Interviewer: What surface does this antibody Fv cover on its target, an EVE domain-containing protein from Mycolicibacterium?

Target: MRIDLDTLGAWVIKCNPAVTELAPMVATGRANSSWCVAENYRTRLMAPGQQVVFWVSAHRQQGIWGAGTVTAAPAPVDGALRVGVCLPLLSRPVTAAELKVVPGLAGIEPLRAPQQSNPSWLHAGEWDLVAPLLSAAR

Starting design: VH: QVQLQQPGADLVRPGVSVKLSCKASGYTFTDYAMNWVKQRPGQGLEWIGMIDPGEGGNRLSQKFKDKATLTVDKSSSTAYMQLSSPTSEDSAVYYCARYDHDTDIFDYWGQGTLVTVSA VL: DIVLTQSPASLTVSLGQRATISCRASKSLIMYGDNDLEWYQQKPGQPPKLLIYRASILQSGIPARFSGSGSRTDFTLTINPVEADDVATYYCQQSYSSSATFGGGTKLEIK

The predicted pose of the binder on its target:
Amino acid sequence: MRIDLDTLGAWVIKCNPAVTELAPMVATGRANSSWCVAENYRTRLMAPGQQVVFWVSAHRQQGIWGAGTVTAAPAPVDGALRVGVCLPLLSRPVTAAELKVVPGLAGIEPLRAPQQSNPSWLHAGEWDLVAPLLSAAR
Amino acid sequence: QVQLQQPGADLVRPGVSVKLSCKASGYTFTDYAMNWVKQRPGQGLEWIGMIDPGEGGNRLSQKFKDKATLTVDKSSSTAYMQLSSPTSEDSAVYYCARYDHDTDIFDYWGQGTLVTVSA
Amino acid sequence: DIVLTQSPASLTVSLGQRATISCRASKSLIMYGDNDLEWYQQKPGQPPKLLIYRASILQSGIPARFSGSGSRTDFTLTINPVEADDVATYYCQQSYSSSATFGGGTKLEIK
């Protein structure tokens, strides 16, 4: 299944706490501003201004912890491709458990294919269902 | 049910790397991170690091970054910790502990391996 | 690193009395409303055993005479009444960071 700009609702940047420390991001109220991404056709579509959600895995409150936008297209940094983002954290998580019970969201990529390299994505229809939940959690 | 099996003891010569094992059973190995904890005789607990056998990521405490290496063998459901260049300060009990991300606790612990580094 | 300071280092109480053990964190352990602090009991020759998680939730199978309280940086484990089986060393541990740290321990003895 391929993304294009007509079907894209939002990107998903996933954080595994075994790799990236959560506590500093909680202290500042923002996810890290730079994330490694895979070099593929997805990352060539990433551009400033696109919607991004911040997903935390492997946690009791796993799910969406933040939302914001791409600030810089993916570029090489020290041998890795990294995207720039601005991802303020929500006042409370929108958990994977909450998302699973919403019709149309049980099959979103971070739930269906959690091992997918960054970025994952939400198509426009999924984003239309997720965005109100994020507004309620700000 | 859930069990983390560790050898009871390992006698180690100074400078000869040792690889400690923690064999998991009774659960899906790749669903839970494995942690390692050091305890010297009569002393407290020190977290060494964690490894995610599903996604392969790991993290070590700053103190152990040049001392320990964490690996897994998915086919045998076994976690490993290698101690490089052991000294007498590495003589301790080493525990493995499973991390349950549904509760964010170390819910199951191995019995520990007593490592003795002979002078 | 988050430093956890336990007090006292050792404590001697009579059977039936209350034991109170303190743990102070170098920074707040609140993550989205939860206090990410655990309490463990360890007897000689055994691995640590979880008593309390998220500061105040009693682990399944642990007697109700164990309780936890506190918030942010200041936490307390209470054993009331103390029984002979409670002779052990008690550790607090923070789960706020994926780089866990432990308190220095408190040894409980019965006079």

Designer: Mostly loops: N16 to E21, A58 to Q62 and L89 to P93, with V26, W65 and Q115 nearby. All structures and outcomes here are computed predictions, with no measurements behind them. HC and LC mark the binder's heavy and light chains, and unprefixed residues are the target's. Numbering is sequential along each chain.

Interviewer: HC G57 grazes A18 and V19, and LC Y96 rests against A23. Could HC G57Q + LC Y96K cost the binder some grip?

Designer: Yes, the predicted grip loosens sharply. No reliable bound arrangement emerges. Crowding where the glycine sat or losing the aromatic contact could be responsible.

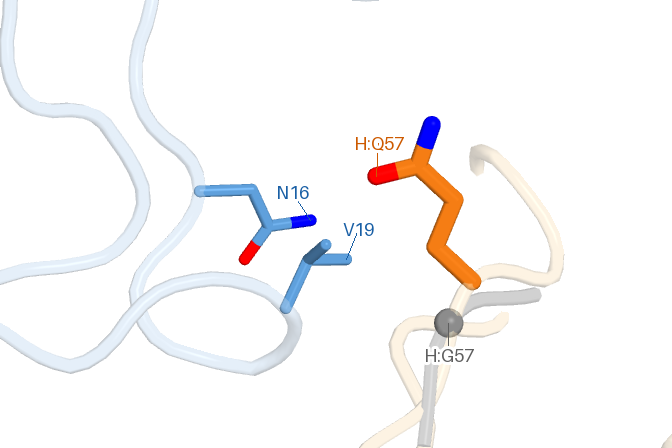
HC G57Q near N16 and V19, with the old side chain gray, the new one orange and target residues blue. In every panel, a dashed line is a polar contact in that particular model; the discussion ignores those that don't recur across predictions.

Interviewer: HC R59 hydrogen-bonds to the P17 and V19 backbones and salt-bridges E21. LC S98 hydrogen-bonds to E21 and the P17 backbone. Does HC R59N + LC S98Y favour binding or disfavour it?

Designer: It strongly disfavours it in the prediction, leaving the binder's placement uncertain. Asparagine probably lacks the reach and charge for this loop, while tyrosine may crowd it.

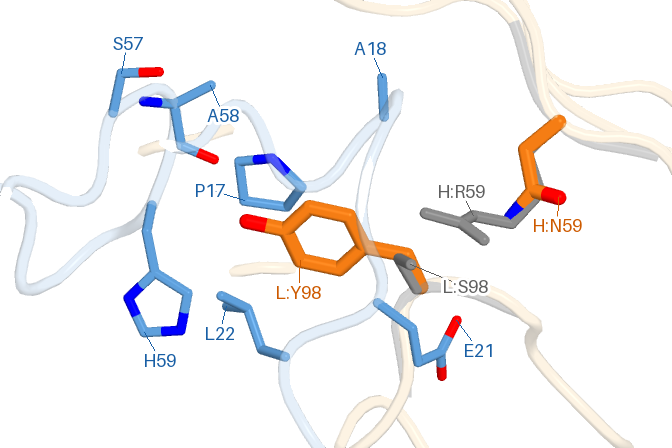
HC R59N + LC S98Y, overlaid on the earlier pose, near P17, A18 and E21.

Interviewer: LC R54 lies against the similarly charged R60, and LC S99 hydrogen-bonds to E21, which HC R59 also holds. How does predicted affinity change with HC R59Y + LC R54E + LC S99K?

Designer: Predicted affinity falls steeply, with no trustworthy contacts to inspect. Glutamate should suit R60, but disruption around E21 may outweigh any benefit.

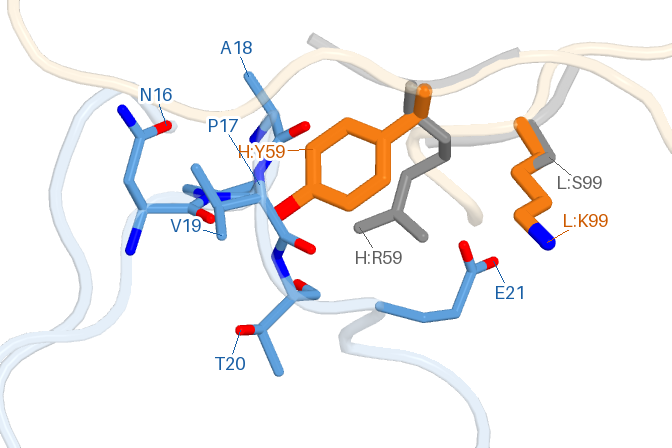
HC R59Y + LC S99K, overlaid on the earlier pose, beside N16 to E21.

Interviewer: LC D34 salt-bridges R60. Would changing it along with that E21-bonding serine, in LC D34Q + LC S99N, leave binding unaffected?

Designer: No, predicted binding drops greatly, and the complex is poorly defined. Neutralising a partner of R60 is a plausible cause, though neither substitution is isolated.

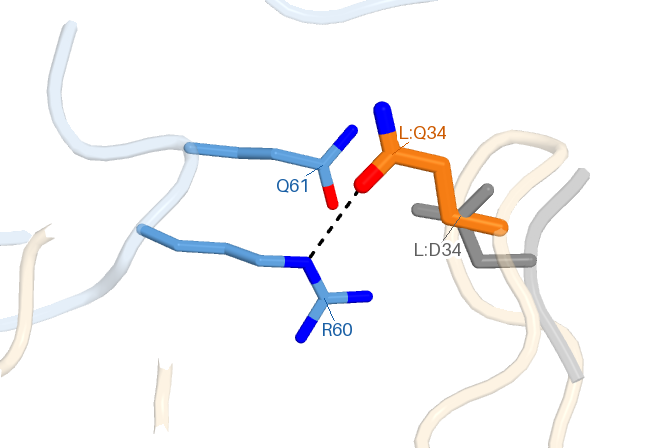
LC D34Q beside R60 and Q61.

Interviewer: In the third HC binding loop, HC D102 and HC T103 only brush R60. Could HC D102S + HC T103D weaken the grip?

Designer: No, the predicted grip tightens, and this candidate replaces the start as the running best. Both new residues still only brush R60, and LC S99 loses its bond to E21, so the contacts don't explain the gain.

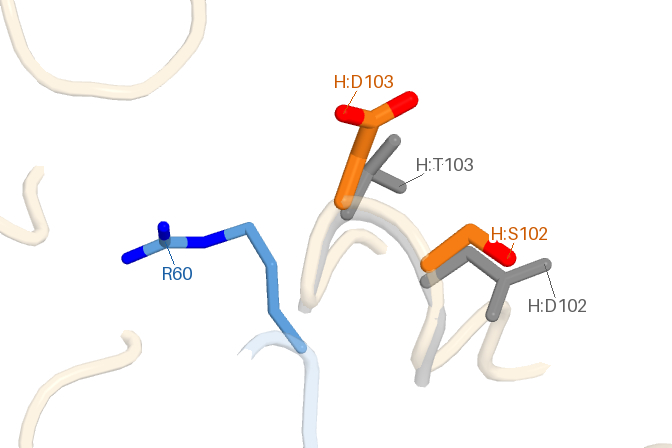
HC D102S + HC T103D near R60.

Interviewer: HC D104 touches H59, salt-bridges R60 and hydrogen-bonds to its backbone. HC F106 has no lasting target contact. Does HC D104N + HC F106L help binding or hinder it?

Designer: It is predicted to help, and both substitutions join the running best. HC N104 keeps the backbone bond and adds a hydrogen bond to H59, while HC L106 makes no steady contact. R60 loses its salt bridges to HC position 104 and LC D36. The amide's bonding may compensate, but the leucine could contribute indirectly.

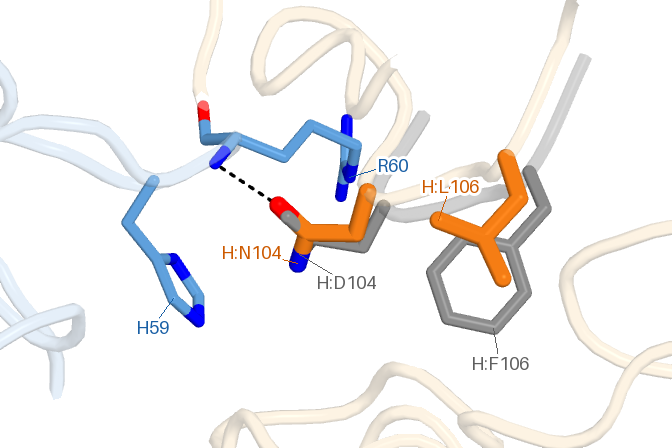
HC D104N + HC F106L with H59 and R60.

Interviewer: HC G54 grazes Q115, and HC E55 hydrogen-bonds to N16. LC M31 touches V26 and W65, its backbone bonding to Q61. Describe the change in predicted affinity from HC G54Q + HC E55K + LC M31L.

Designer: Predicted affinity rises, and all three carry forward. HC Q54 and HC K55 both settle against Q115, the lysine hydrogen-bonding to its backbone. LC L31 retains only V26, LC S98 releases P17, and HC N104 gains packing against H59. Engaging Q115 with long polar side chains plausibly helps, though the credit cannot be divided.

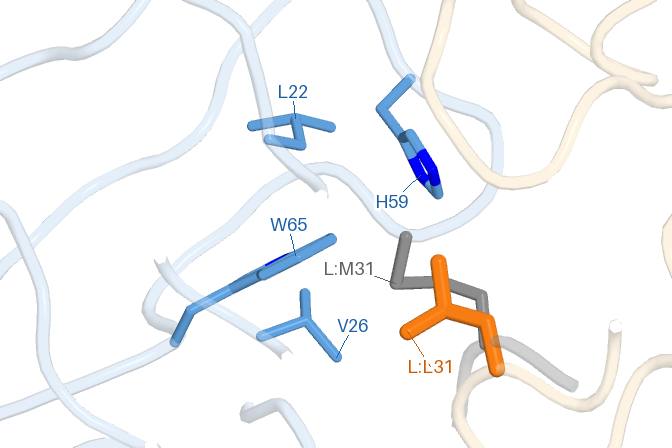
LC M31L among L22, V26, H59 and W65.

Interviewer: HC D52 hydrogen-bonds to N16, HC N58 skims A18 and V19, and LC L31 touches V26. Is it true that HC D52G + HC N58D + LC L31I would leave binding unaffected?

Designer: No, modelled binding drops far below the running best, without a dependable placement. Glycine cannot supply the side-chain bond to N16, and isoleucine's branching may fit poorly beside V26.

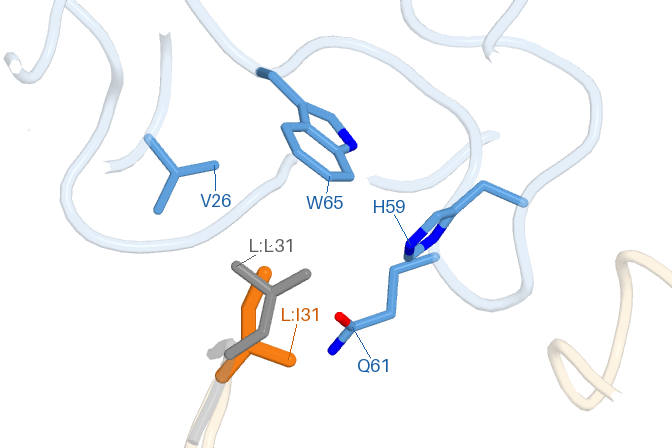
LC L31I, overlaid on the earlier pose, near V26, Q61 and W65.

Interviewer: HC Q54 and HC K55 hold Q115, while HC N104 bonds to H59 and the R60 backbone. Could HC Q54A + HC K55E + HC N104D cost some grip?

Designer: Yes, the computed grip loosens. Alanine hardly reaches Q115, glutamate touches it without the backbone bond, and aspartate loses H59. HC D104 and LC D36 regain salt bridges to R60, which apparently cannot offset those losses.

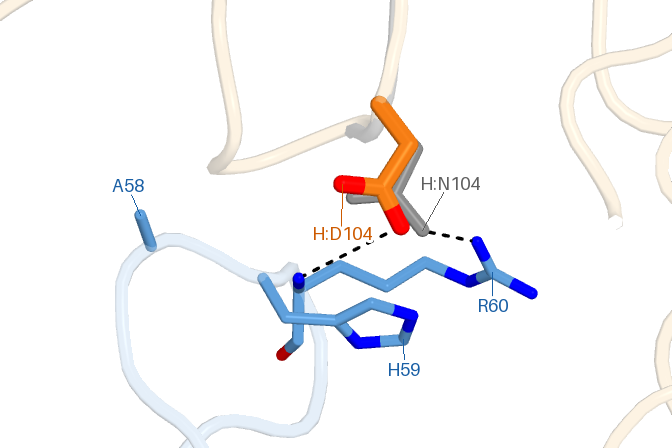
HC N104D beside A58, H59 and R60.

Interviewer: HC D52 bonds to N16. LC Y32 nestles against W65, S91, R92 and P93 and hydrogen-bonds to the L90 backbone. Does HC D52E + LC Y32F favour binding or disfavour it?

Designer: It disfavours it, by prediction. HC E52 touches A18 instead of bonding to N16. LC F32 keeps the packing and adds Q61 but, lacking a hydroxyl, loses the L90 bond. Either missing hydrogen bond could explain the decline.

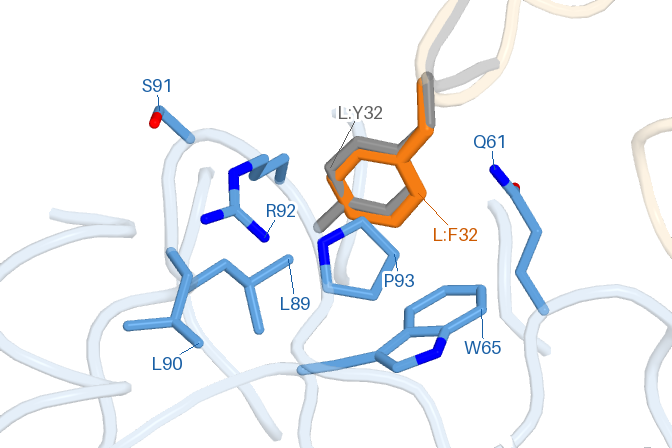
LC Y32F among Q61, W65 and L89 to P93.

Interviewer: With HC D52 bonding to N16, LC L31 against V26 and LC R54 against R60, what does HC D52E + LC L31N + LC R54L do to predicted affinity?

Designer: Predicted affinity falls sharply, and the binding geometry is unresolved. Polar asparagine probably suits V26 poorly, and glutamate may again miss N16. Removing the positive charge beside R60 does not rescue the combination.

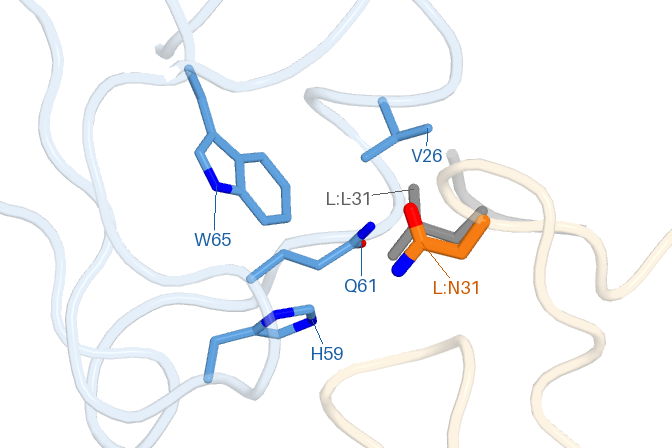
LC L31N, overlaid on the earlier pose, near V26, H59 and W65.

Interviewer: HC D103 skims R60, HC N104 bonds to H59 and the R60 backbone, and LC Y96 touches A23. Would HC D103Q + HC N104S + LC Y96W leave binding unaffected?

Designer: No, binding is expected to drop. Glutamine still skims R60, tryptophan adds V26, and LC D36 regains its salt bridge. Serine keeps the R60 backbone bond but loses H59, as does HC H101. That again suggests H59 matters.

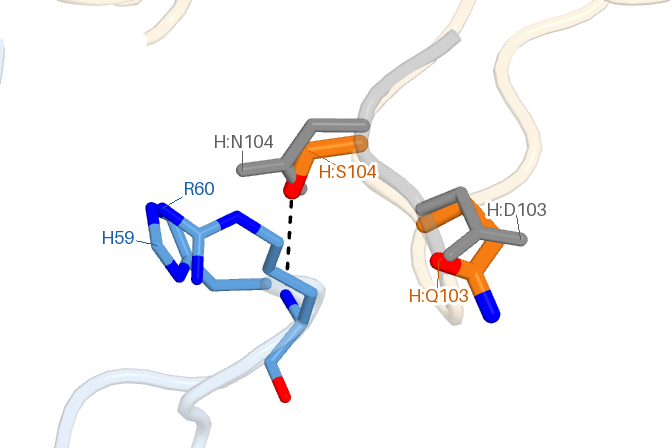
HC D103Q + HC N104S beside H59 and R60.

Interviewer: HC I51 grazes A18, HC K55 bonds to the Q115 backbone, and HC S102 brushes R60. Could HC I51N + HC K55R + HC S102T loosen the grip?

Designer: Yes, the predicted grip loosens greatly, with no credible pose to show why. Replacing a hydrophobic isoleucine might unsettle the second HC binding loop.

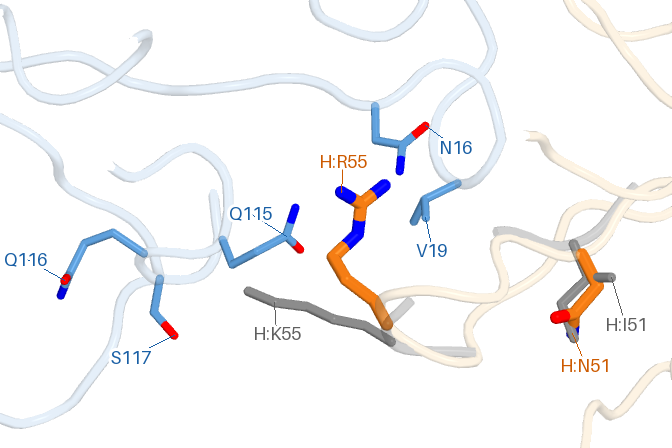
HC I51N + HC K55R, overlaid on the earlier pose, near N16, V19 and Q115.

Interviewer: HC Y99 lightly touches A58, LC Y32 lies against W65 and bonds to L90, and LC Y96 meets A23. Does HC Y99R + LC Y32F + LC Y96D favour binding or disfavour it?

Designer: It heavily disfavours it in the model. Arginine finds no lasting target contact, phenylalanine again loses the L90 bond, and aspartate leaves A23, merely grazing L22. HC N104 also loses its bonds to H59 and R60, perhaps because its loop shifts.

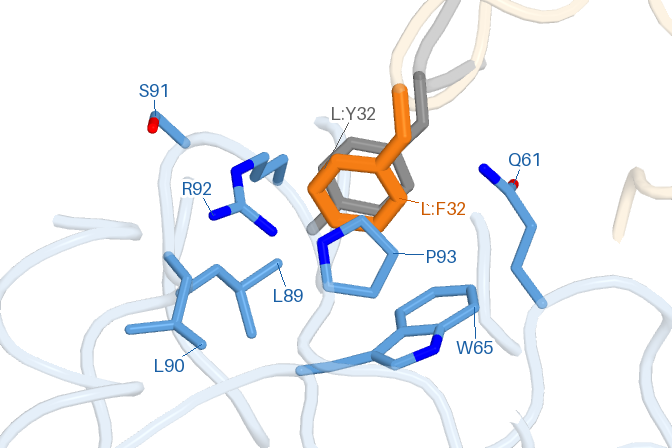
LC Y32F with W65, L90 and P93.

Interviewer: Which design comes out best overall?

Designer: The one carrying HC G54Q + HC E55K + HC D102S + HC T103D + HC D104N + HC F106L + LC M31L. It is predicted to bind far better than the start, with a confidently modelled interface.

Its sequence: VH: QVQLQQPGADLVRPGVSVKLSCKASGYTFTDYAMNWVKQRPGQGLEWIGMIDPQKGGNRLSQKFKDKATLTVDKSSSTAYMQLSSPTSEDSAVYYCARYDHSDNILDYWGQGTLVTVSA VL: DIVLTQSPASLTVSLGQRATISCRASKSLILYGDNDLEWYQQKPGQPPKLLIYRASILQSGIPARFSGSGSRTDFTLTINPVEADDVATYYCQQSYSSSATFGGGTKLEIK

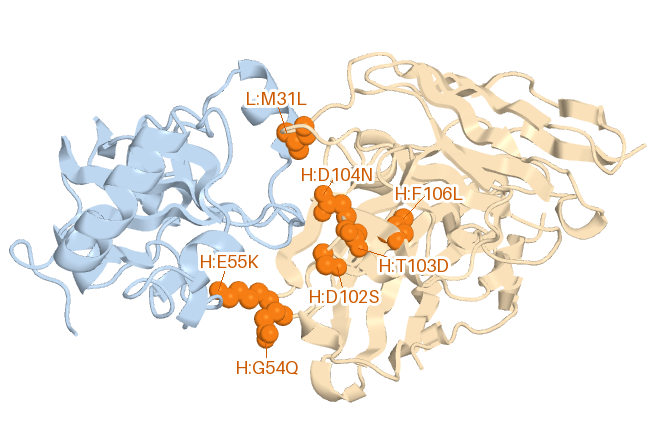
The whole final complex, target pale blue and binder pale orange, with side chains that differ from the start as orange spheres.

Interviewer: What does this target want from a binder?

Designer: Every candidate combines substitutions, so preferences at single positions are inferences. Along N16 to E21, the predictions favour a short acid at HC D52 and a long hydrogen-bond donor at HC R59. Around H59 and R60, they favour HC H101 for packing and a backbone bond, a neutral amide at HC N104 and an acid at LC D34. Q115 suits the long polar HC Q54 and HC K55. Hydrophobic LC L31 covers V26, aromatic LC Y96 covers A23, and LC Y32 offers a ring to W65 and a hydroxyl to the L90 backbone.

The predictions argue against enlarging HC G57, LC S98 or LC S99, making HC I51 or LC L31 polar, putting charge at HC Y99 or LC Y96, and giving up the H59 hydrogen bond for extra salt bridges to R60.